# A nanobody against a DUF1896 family protein

The starting design was a 113-residue nanobody, modelled against a largely helical surface of a DUF1896 family protein.

Target sequence: MEAILQQKLHDYIVSHNPELLLKLQENFSLTTYISDKVAVTMAMVKSLIQEGRTPYDIEELALQEMTAELRPSKFLYLKNILEEEFPDEYNKFSEAGVLTYELVNLIDACQEIFQNAEFSEANEDNRFLRYAVIAQVHDYLL

Starting nanobody: QVQLQESGGGLVQPGGSLRLSCAASGTVSDLFRRGWYRQAPGKERELVASIYGDGATLYAESVEGRFTISRDNVKNTLYLQMNSLKPEDTAMYYCRDGPHGSWGQGTQVTVSS

Structure prediction before any mutation:
Amino acid sequence: MEAILQQKLHDYIVSHNPELLLKLQENFSLTTYISDKVAVTMAMVKSLIQEGRTPYDIEELALQEMTAELRPSKFLYLKNILEEEFPDEYNKFSEAGVLTYELVNLIDACQEIFQNAEFSEANEDNRFLRYAVIAQVHDYLL
Amino acid sequence: QVQLQESGGGLVQPGGSLRLSCAASGTVSDLFRRGWYRQAPGKERELVASIYGDGATLYAESVEGRFTISRDNVKNTLYLQMNSLKPEDTAMYYCRDGPHGSWGQGTQVTVSS
Repeated sequence: MEAILQQKLHDYIVSHNPELLLKLQENFSLTTYISDKVAVTMAMVKSLIQEGRTPYDIEELALQEMTAELRPSKFLYLKNILEEEFPDEYNKFSEAGVLTYELVNLIDACQEIFQNAEFSEANEDNRFLRYAVIAQVHDYLL
Repeated sequence: QVQLQESGGGLVQPGGSLRLSCAASGTVSDLFRRGWYRQAPGKERELVASIYGDGATLYAESVEGRFTISRDNVKNTLYLQMNSLKPEDTAMYYCRDGPHGSWGQGTQVTVSS
């Protein structure tokens, strides 16, 4: 079970939070981060086994618990904004192979906006937040 | 906290070359792009060239083929080789490390016709 959850968490971070992946790799702490997250979740896993839950349900619930602080993805949020509102720049970065780097930089450029809004699943569809982020992306791209 | 110092600007004739340097004091992260920007009188600052952690580069269309960005990670220094300079390249040139990096004093490049 632990090895499966470690791989699932790794795959999740790669696709949803590459800014975290890159930071952890730079600090040589990716393996420790993943093993620690899985370890603290194992109490929940043991309880779900005792309840008679299927391995599939246990894996889904454990992954939701381990990724709770990573949701919603700022990376995917900004990727959508860049693609929809700045398509020429999106395509230029994609073709040059630098899109992930630019999105990681955009997360940093927008950090105060996300902090002040307390960016969460509750407000990720808020249009005022989206307009503020679009404005900051525009300033970043100049 | 990283501080940046630009140098290598000057007065040059059209068609000439200059090499700009940007020395960083402190540890620079490979997570952020490093770039050269320029601001001509009465114009907005514009990104001229970028270099990324994996060595990828990106250039403004107006300078592609003439300018080359490079880095020396041992010296923590970013370079801009500017060839075939034109009067429209006249500007104050700045380097920046990441979206929240400080702007330096800049280095003036003047291409006189």

Residues are numbered sequentially along each chain, not by an antibody scheme. Every structure and every verdict on binding came from computation, not measurement.

All three binding loops reached the target. In CDR1, Ser29, Asp30 and Leu31 met the target helix bearing Leu22, Lys23 and Glu26. Phe32 lay against the target's Asn105 and Asp108, while Arg33 formed a salt bridge with its Glu102 and hydrogen bonds with its Asn105 and Tyr140. CDR2 covered the target from Lys92 to Glu102, and CDR3 sat near its Asp108 and Ala109. Each variant was built from, and compared with, the best design so far, called the parent sequence.

## 1. Binder positions 30, 54 and 99

The first variant had serine in place of Asp30, arginine in place of Asp54 and alanine in place of Pro99. The aspartates had hydrogen-bonded through backbone atoms to the target's Glu26 and Tyr101, respectively, and the proline had rested on its Asn105, Asp108, Ala109 and Tyr140.

Swapping in all three left a weaker predicted binder. No reliable pose emerged, no single mutation could be blamed, and the parent sequence was kept.

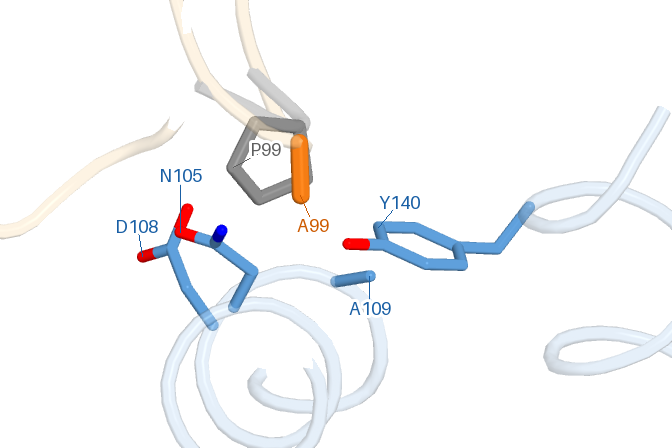
Alanine (orange) in place of Pro99 (gray), with the target's Asn105, Asp108, Ala109 and Tyr140 in blue. These views use one predicted model apiece and draw its polar contacts as dashes; the description keeps to bonds found in a majority of the models.

## 2. Binder position 58

Serine was put in place of Leu58, which had leaned on the target's Lys92 and Phe93.

In the prediction, this variant engaged the target less strongly than the parent sequence did, and its placement was uncertain. A small polar group probably could not replace leucine's hydrophobic contact, and leucine stayed.

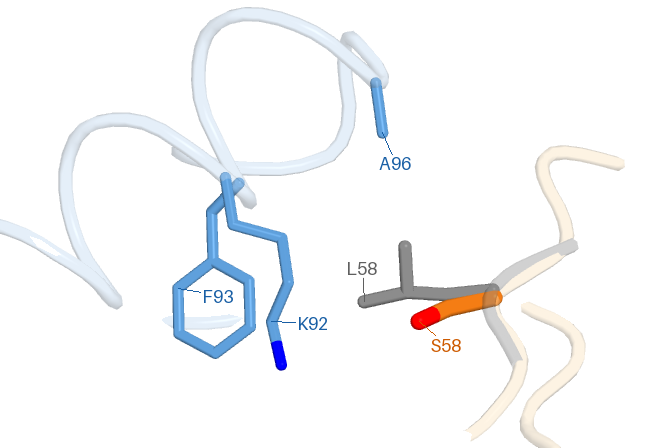
Serine in place of Leu58, laid onto the parent's pose near the target's Lys92, Phe93 and Ala96.

## 3. Binder positions 32 and 100

Tyrosine in place of Phe32 came with arginine in place of His100. The phenylalanine had touched the target's Asn105 and Asp108; the histidine had touched its Asp108 and Ala109, hydrogen-bonding to the Asp108 backbone.

It seemed that the pair left predicted affinity higher, and both entered the parent sequence. Tyr32 kept the old contacts, while Arg100 formed a salt bridge with the target's Asp108 and a hydrogen bond with its Gln111. Charge pairing was a plausible explanation, although neither mutation was tested alone.

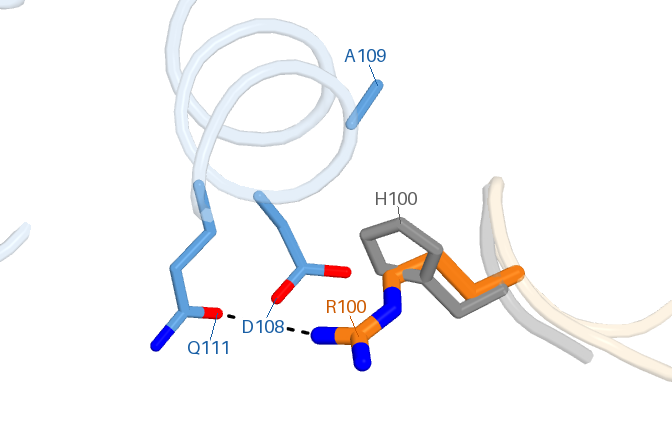
Arginine in place of His100, with the target's Asp108, Ala109 and Gln111.

## 4. Binder position 59

Asparagine was put in place of Tyr59, which had only grazed the target's Lys92.

The bottom line was essentially unaffected predicted binding. Asn59 made a backbone hydrogen bond to that lysine, apparently worth little at the rim of the interface, and was not retained.

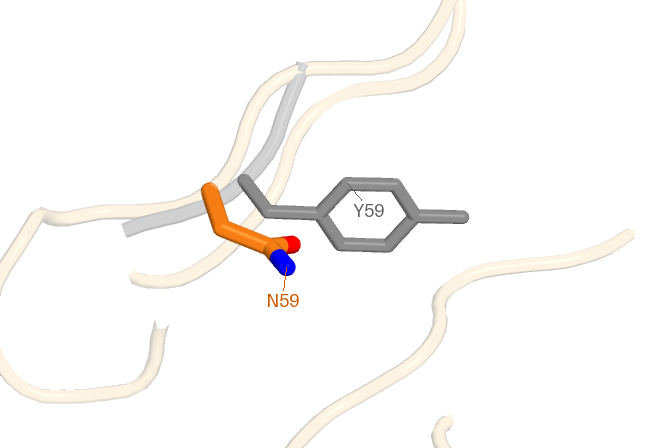
Asparagine in place of Tyr59, with no target residue near enough to draw.

## 5. Binder positions 32 and 100

This variant had tryptophan in place of Tyr32, which had lain against the target's Asn105 and Asp108, and serine in place of Arg100, the partner of its Asp108 and Gln111.

Swapping in these residues left a far weaker predicted binder, with no dependable pose. Serine could not supply the salt bridge and tryptophan may have been too large, but the effects could not be separated. Both were discarded.

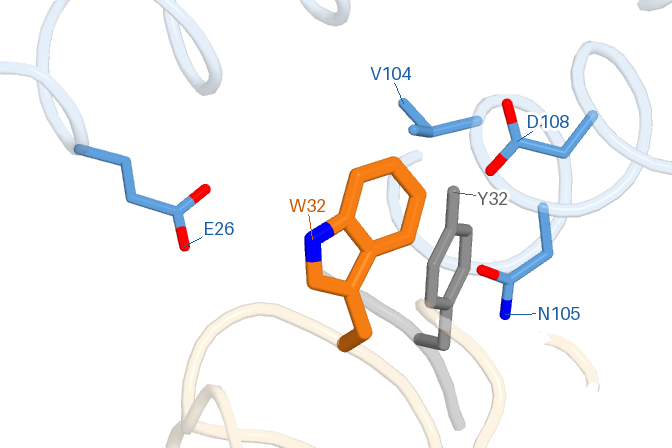
Tryptophan in place of Tyr32, with the target's Glu26, Val104, Asn105 and Asp108.

## 6. Binder position 52

Arginine was put in place of Tyr52, which had nestled against the target's Val98, Tyr101 and Glu102 and hydrogen-bonded to the glutamate.

The variant was predicted to engage the target far less strongly than the parent sequence, and found no convincing pose. A positive charge near the glutamate apparently could not replace a flat aromatic surface. Tyrosine stayed.

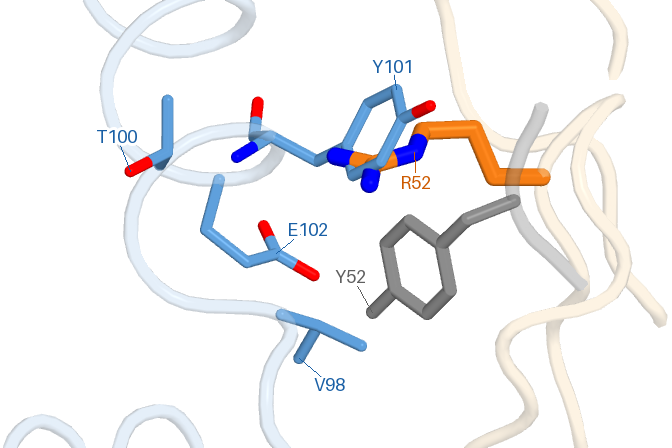
Arginine in place of Tyr52, laid onto the parent's pose by the target's Val98, Tyr101 and Glu102.

## 7. Binder position 54

Asparagine was put in place of Asp54, which had rested on the target's Tyr101 and shared a backbone hydrogen bond with it.

This mutation appeared to leave predicted affinity higher, and it joined the parent sequence. The contacts were unchanged and so did not explain the gain. Possibly it helped to shed a negative charge near the target's Glu102 while keeping nearly the same shape.

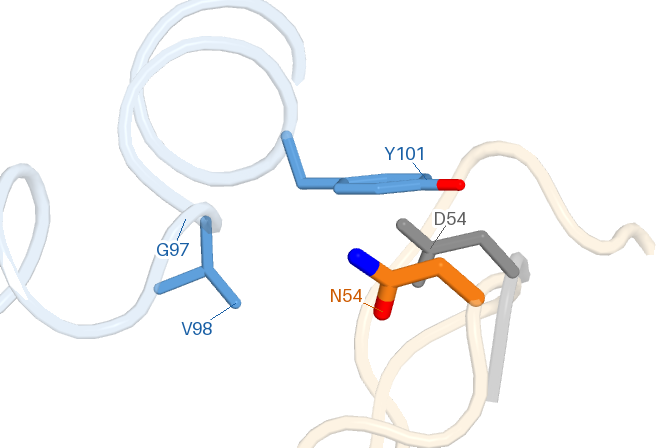
Asparagine in place of Asp54, with the target's Gly97, Val98 and Tyr101.

## 8. Binder position 54

Tryptophan was put in place of Asn54, which lay against the target's Tyr101 with the same backbone hydrogen bond.

The verdict was far poorer predicted binding, without a trustworthy pose, and asparagine stayed. The site probably had little room for bulk, a reading consistent with the earlier variant that carried arginine here.

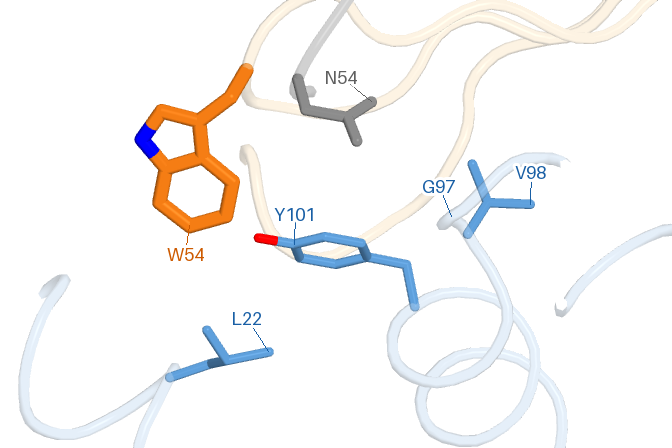
Tryptophan in place of Asn54, with the target's Leu22, Gly97, Val98 and Tyr101.

## 9. Binder position 53

Asparagine was put in place of Gly53, which had scarcely reached the target's Tyr101.

Swapping it in left a roughly equal predicted binder. Asn53 settled against that tyrosine, but Ser29 lost its hydrogen bond to the target's Glu26, and Tyr32 its contact with the target's Asn105. Gain and losses may have cancelled, and glycine was kept.

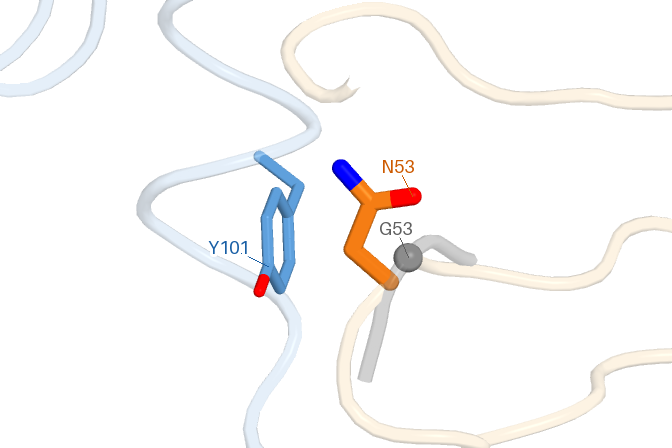
Asparagine in place of Gly53, beside the target's Tyr101.

## 10. Binder positions 53 and 58

Histidine in place of Gly53 came with phenylalanine in place of Leu58. The glycine had skimmed the target's Tyr101, and the leucine had covered its Lys92, Phe93 and Ala96.

As modelled, the variant engaged the target less strongly than the parent sequence, which was kept. Phe58 additionally reached the target's Val98, but His53 found no lasting partner. Ser29 lost its bond to the target's Glu26, and Asn54 traded its backbone bond to the target's Tyr101 for another hydrogen bond to that residue. The added bulk may have shifted the loops.

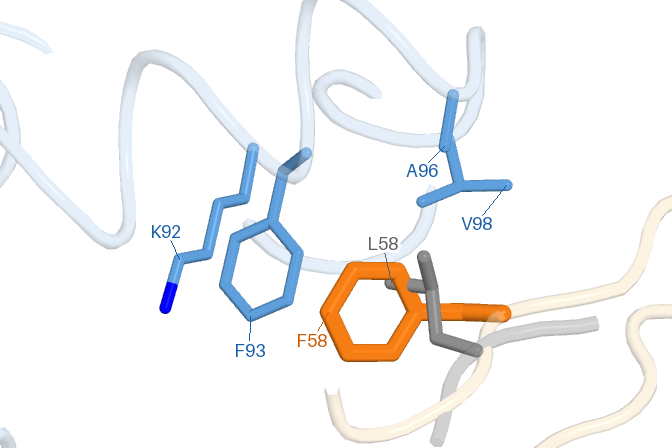
Phenylalanine in place of Leu58, with the target's Lys92, Phe93, Ala96 and Val98.

## 11. Binder positions 31 and 52

This variant had tyrosine in place of Leu31, which had touched the target's Leu22 and Glu26, and tryptophan in place of Tyr52, seated on its Val98, Tyr101 and Glu102.

The pair seemed to leave predicted affinity lower and was dropped. Trp52 preserved tyrosine's contacts and added the target's Phe93. Tyr31 left the target's Leu22 for its Tyr101 and a backbone bond to its Asn105. Hydrogen bonds from the binder's Ser29 and Asn54 disappeared, suggesting that one or both larger rings displaced their neighbours.

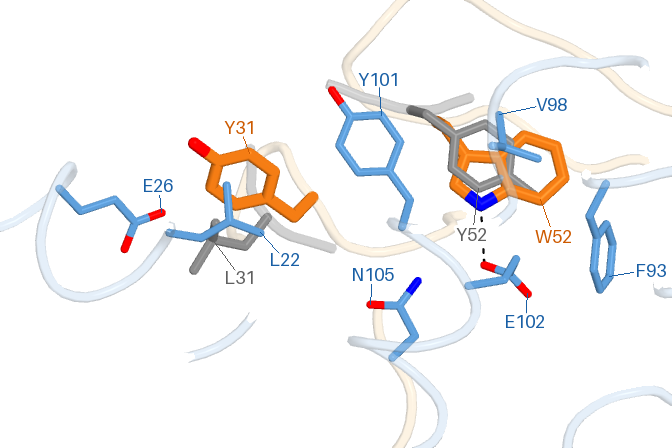
Tyrosine in place of Leu31 and tryptophan in place of Tyr52, with target residues including Leu22, Glu26, Phe93 and Tyr101.

## 12. Binder position 28

Isoleucine was put in place of Val28, which had made no consistent contact with the target.

On balance, predicted binding was unaffected. Ile28 merely brushed the target's Glu26, probably too lightly to matter, and was not carried forward.

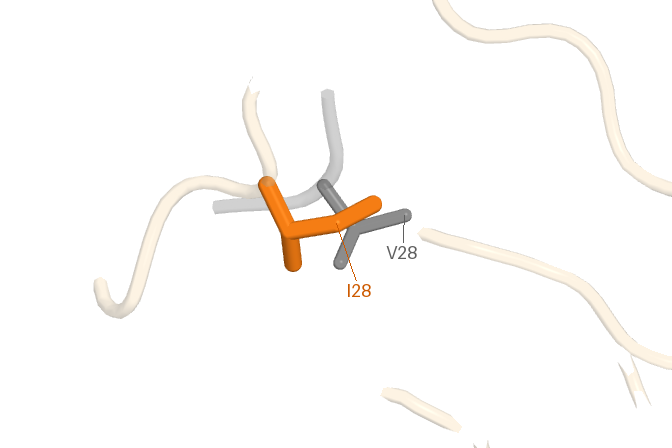
Isoleucine in place of Val28, with no target residue close enough to show.

## 13. Binder position 52

Aspartate was put in place of Tyr52, the ring against the target's Val98, Tyr101 and Glu102.

Swapping it in left a far weaker predicted binder with no credible pose, so tyrosine remained. Losing the ring probably mattered, and repulsion from the target's Glu102 may have added to the cost.

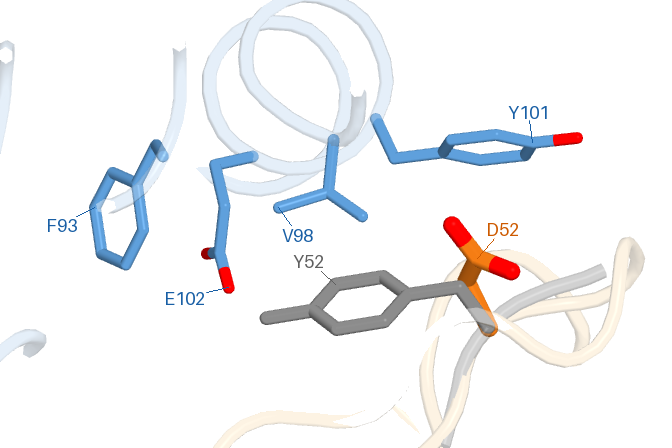
Aspartate in place of Tyr52, laid onto the parent's pose by the target's Phe93, Val98, Tyr101 and Glu102.

## 14. Binder positions 56 and 99

Valine in place of Ala56 came with arginine in place of Pro99. The alanine had lightly touched the target's Ala96 and Val98; the proline had sat against its Asn105, Asp108, Ala109 and Tyr140.

The variant was predicted to engage the target less strongly than the parent sequence, and was set aside. Val56 met the target's Val98, but Arg99 only grazed its Asp108. Leu58 also lost its packing against the target's Phe93, and Arg100 against its Asp108. The long arginine may have fitted poorly, though its effect was not isolated.

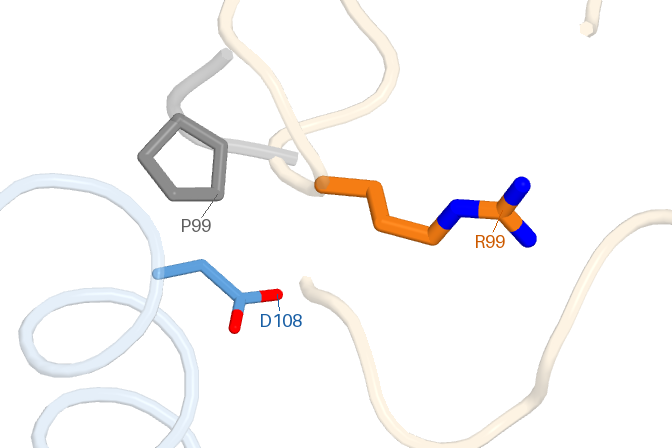
Arginine in place of Pro99 near the target's Asp108, with the parent laid onto the new pose.

## 15. Binder position 52

Isoleucine was put in place of Tyr52, which had combined contact with the target's Val98 and Tyr101 with a hydrogen bond to its Glu102.

It appeared to leave predicted affinity far lower, with no settled pose. Hydrophobicity alone seemed insufficient from a branched side chain that was neither flat nor able to donate a hydrogen bond. Tyrosine was retained.

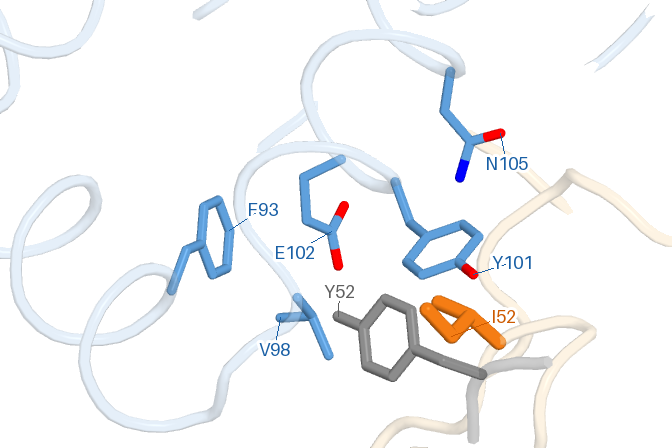
Isoleucine in place of Tyr52, with the target's Phe93, Val98, Tyr101, Glu102 and Asn105.

## 16. Binder position 52

Asparagine was put in place of Tyr52, again at the target's Val98, Tyr101 and Glu102.

The result was far poorer predicted binding and an unresolved pose, so the parent sequence stood. Asparagine can donate hydrogen bonds, but probably lacked the reach and surface of a ring. Among the replacements here, only tryptophan had preserved a pose.

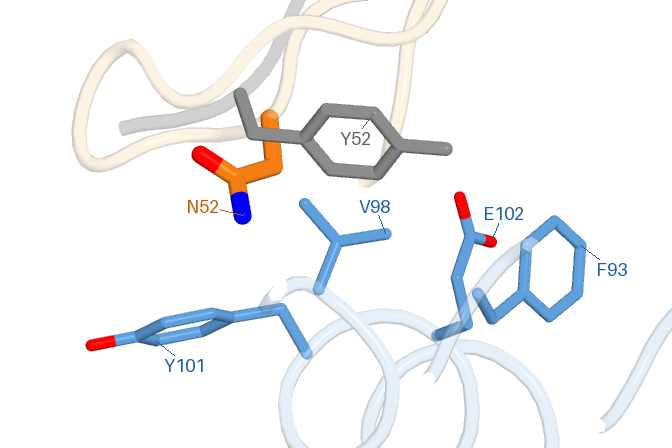
Asparagine in place of Tyr52, with the target's Phe93, Val98, Tyr101 and Glu102.

## 17. Binder position 31

Isoleucine was put in place of Leu31, which had lain against the target's Leu22 and Glu26.

Swapping it in left a stronger predicted binder, the new parent sequence. Ile31 kept both contacts and also reached the target's Lys23. Its different branching probably suited this helix face without adding bulk.

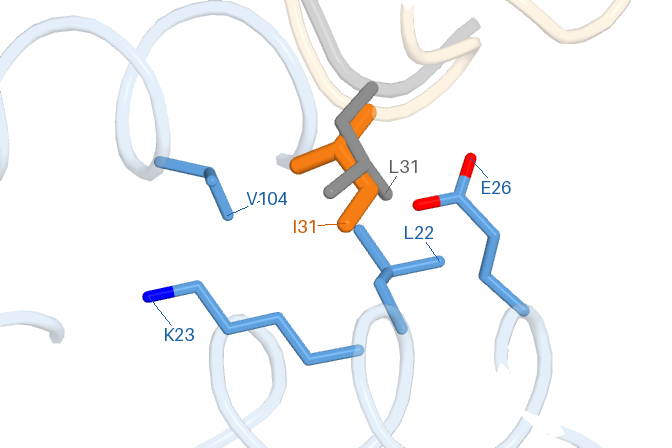
Isoleucine in place of Leu31, with the target's Leu22, Lys23, Glu26 and Val104.

## 18. Binder positions 30, 56 and 99

This variant had asparagine in place of Asp30, asparagine in place of Ala56 and alanine in place of Pro99. Asp30 had made a backbone hydrogen bond to the target's Glu26, Ala56 had skimmed its Ala96 and Val98, and Pro99 had touched its Asn105, Asp108, Ala109 and Tyr140.

The variant was predicted to engage the target more strongly than the parent sequence, and all three mutations were kept. Asn30 retained the backbone bond, perhaps with less charge repulsion. Asn56 hydrogen-bonded to the backbone of the target's Ala96 and rested on its Val98, while Ala99 still touched its Ala109 and Tyr140. Tyr32 gained the target's Val104, and Ile31 lost its Glu26. No mutation could be credited alone; Ala99 had also appeared in the first variant, with the opposite outcome.

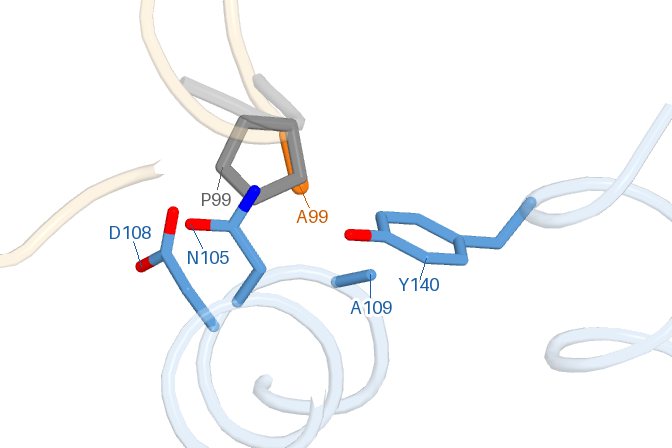
Alanine in place of Pro99, with the target's Asn105, Asp108, Ala109 and Tyr140.

## The resulting design

The best design overall carried Asn30, Ile31, Tyr32, Asn54, Asn56, Ala99 and Arg100. It was predicted to bind far better than the starting nanobody, although confidence in its modelled interface was only moderate.

Final nanobody: QVQLQESGGGLVQPGGSLRLSCAASGTVSNIYRRGWYRQAPGKERELVASIYGNGNTLYAESVEGRFTISRDNVKNTLYLQMNSLKPEDTAMYYCRDGARGSWGQGTQVTVSS

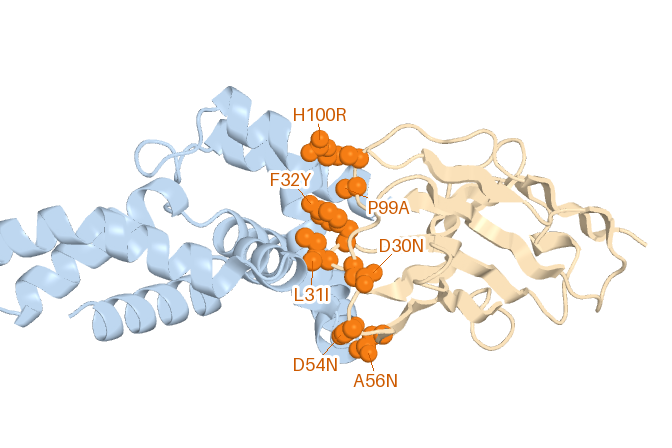
The final complex, with the target pale blue, the binder pale orange and the mutated side chains as orange spheres.

## What the target wanted from a binder

The predictions favored an aromatic hydrogen-bond donor, preferably tyrosine, at binder position 52, against the target's Val98, Tyr101 and Glu102. The best designs met the target's Glu102 and Asp108 with arginines at 33 and 100, although Arg33 was never varied. They placed isoleucine at 31 against the target's Leu22 and Lys23, tyrosine at 32 along its Asn105 and Asp108, and leucine at 58 against its Phe93 and Ala96.

Compact, neutral side chains were favored around these anchors. The evidence was clearest for asparagine at 54, which finally also hydrogen-bonded to the backbone of the target's Gly97; asparagine at 30 and 56 and alanine at 99 were supported only as a group.

The predictions disfavored removing the ring at 52, putting bulk or negative charge at 54, and shrinking 58 to serine. Larger residues at 31, 32 and 99 were suspect, but only from combined mutations, and the changes tried at the peripheral positions 28 and 59 offered no predicted gain.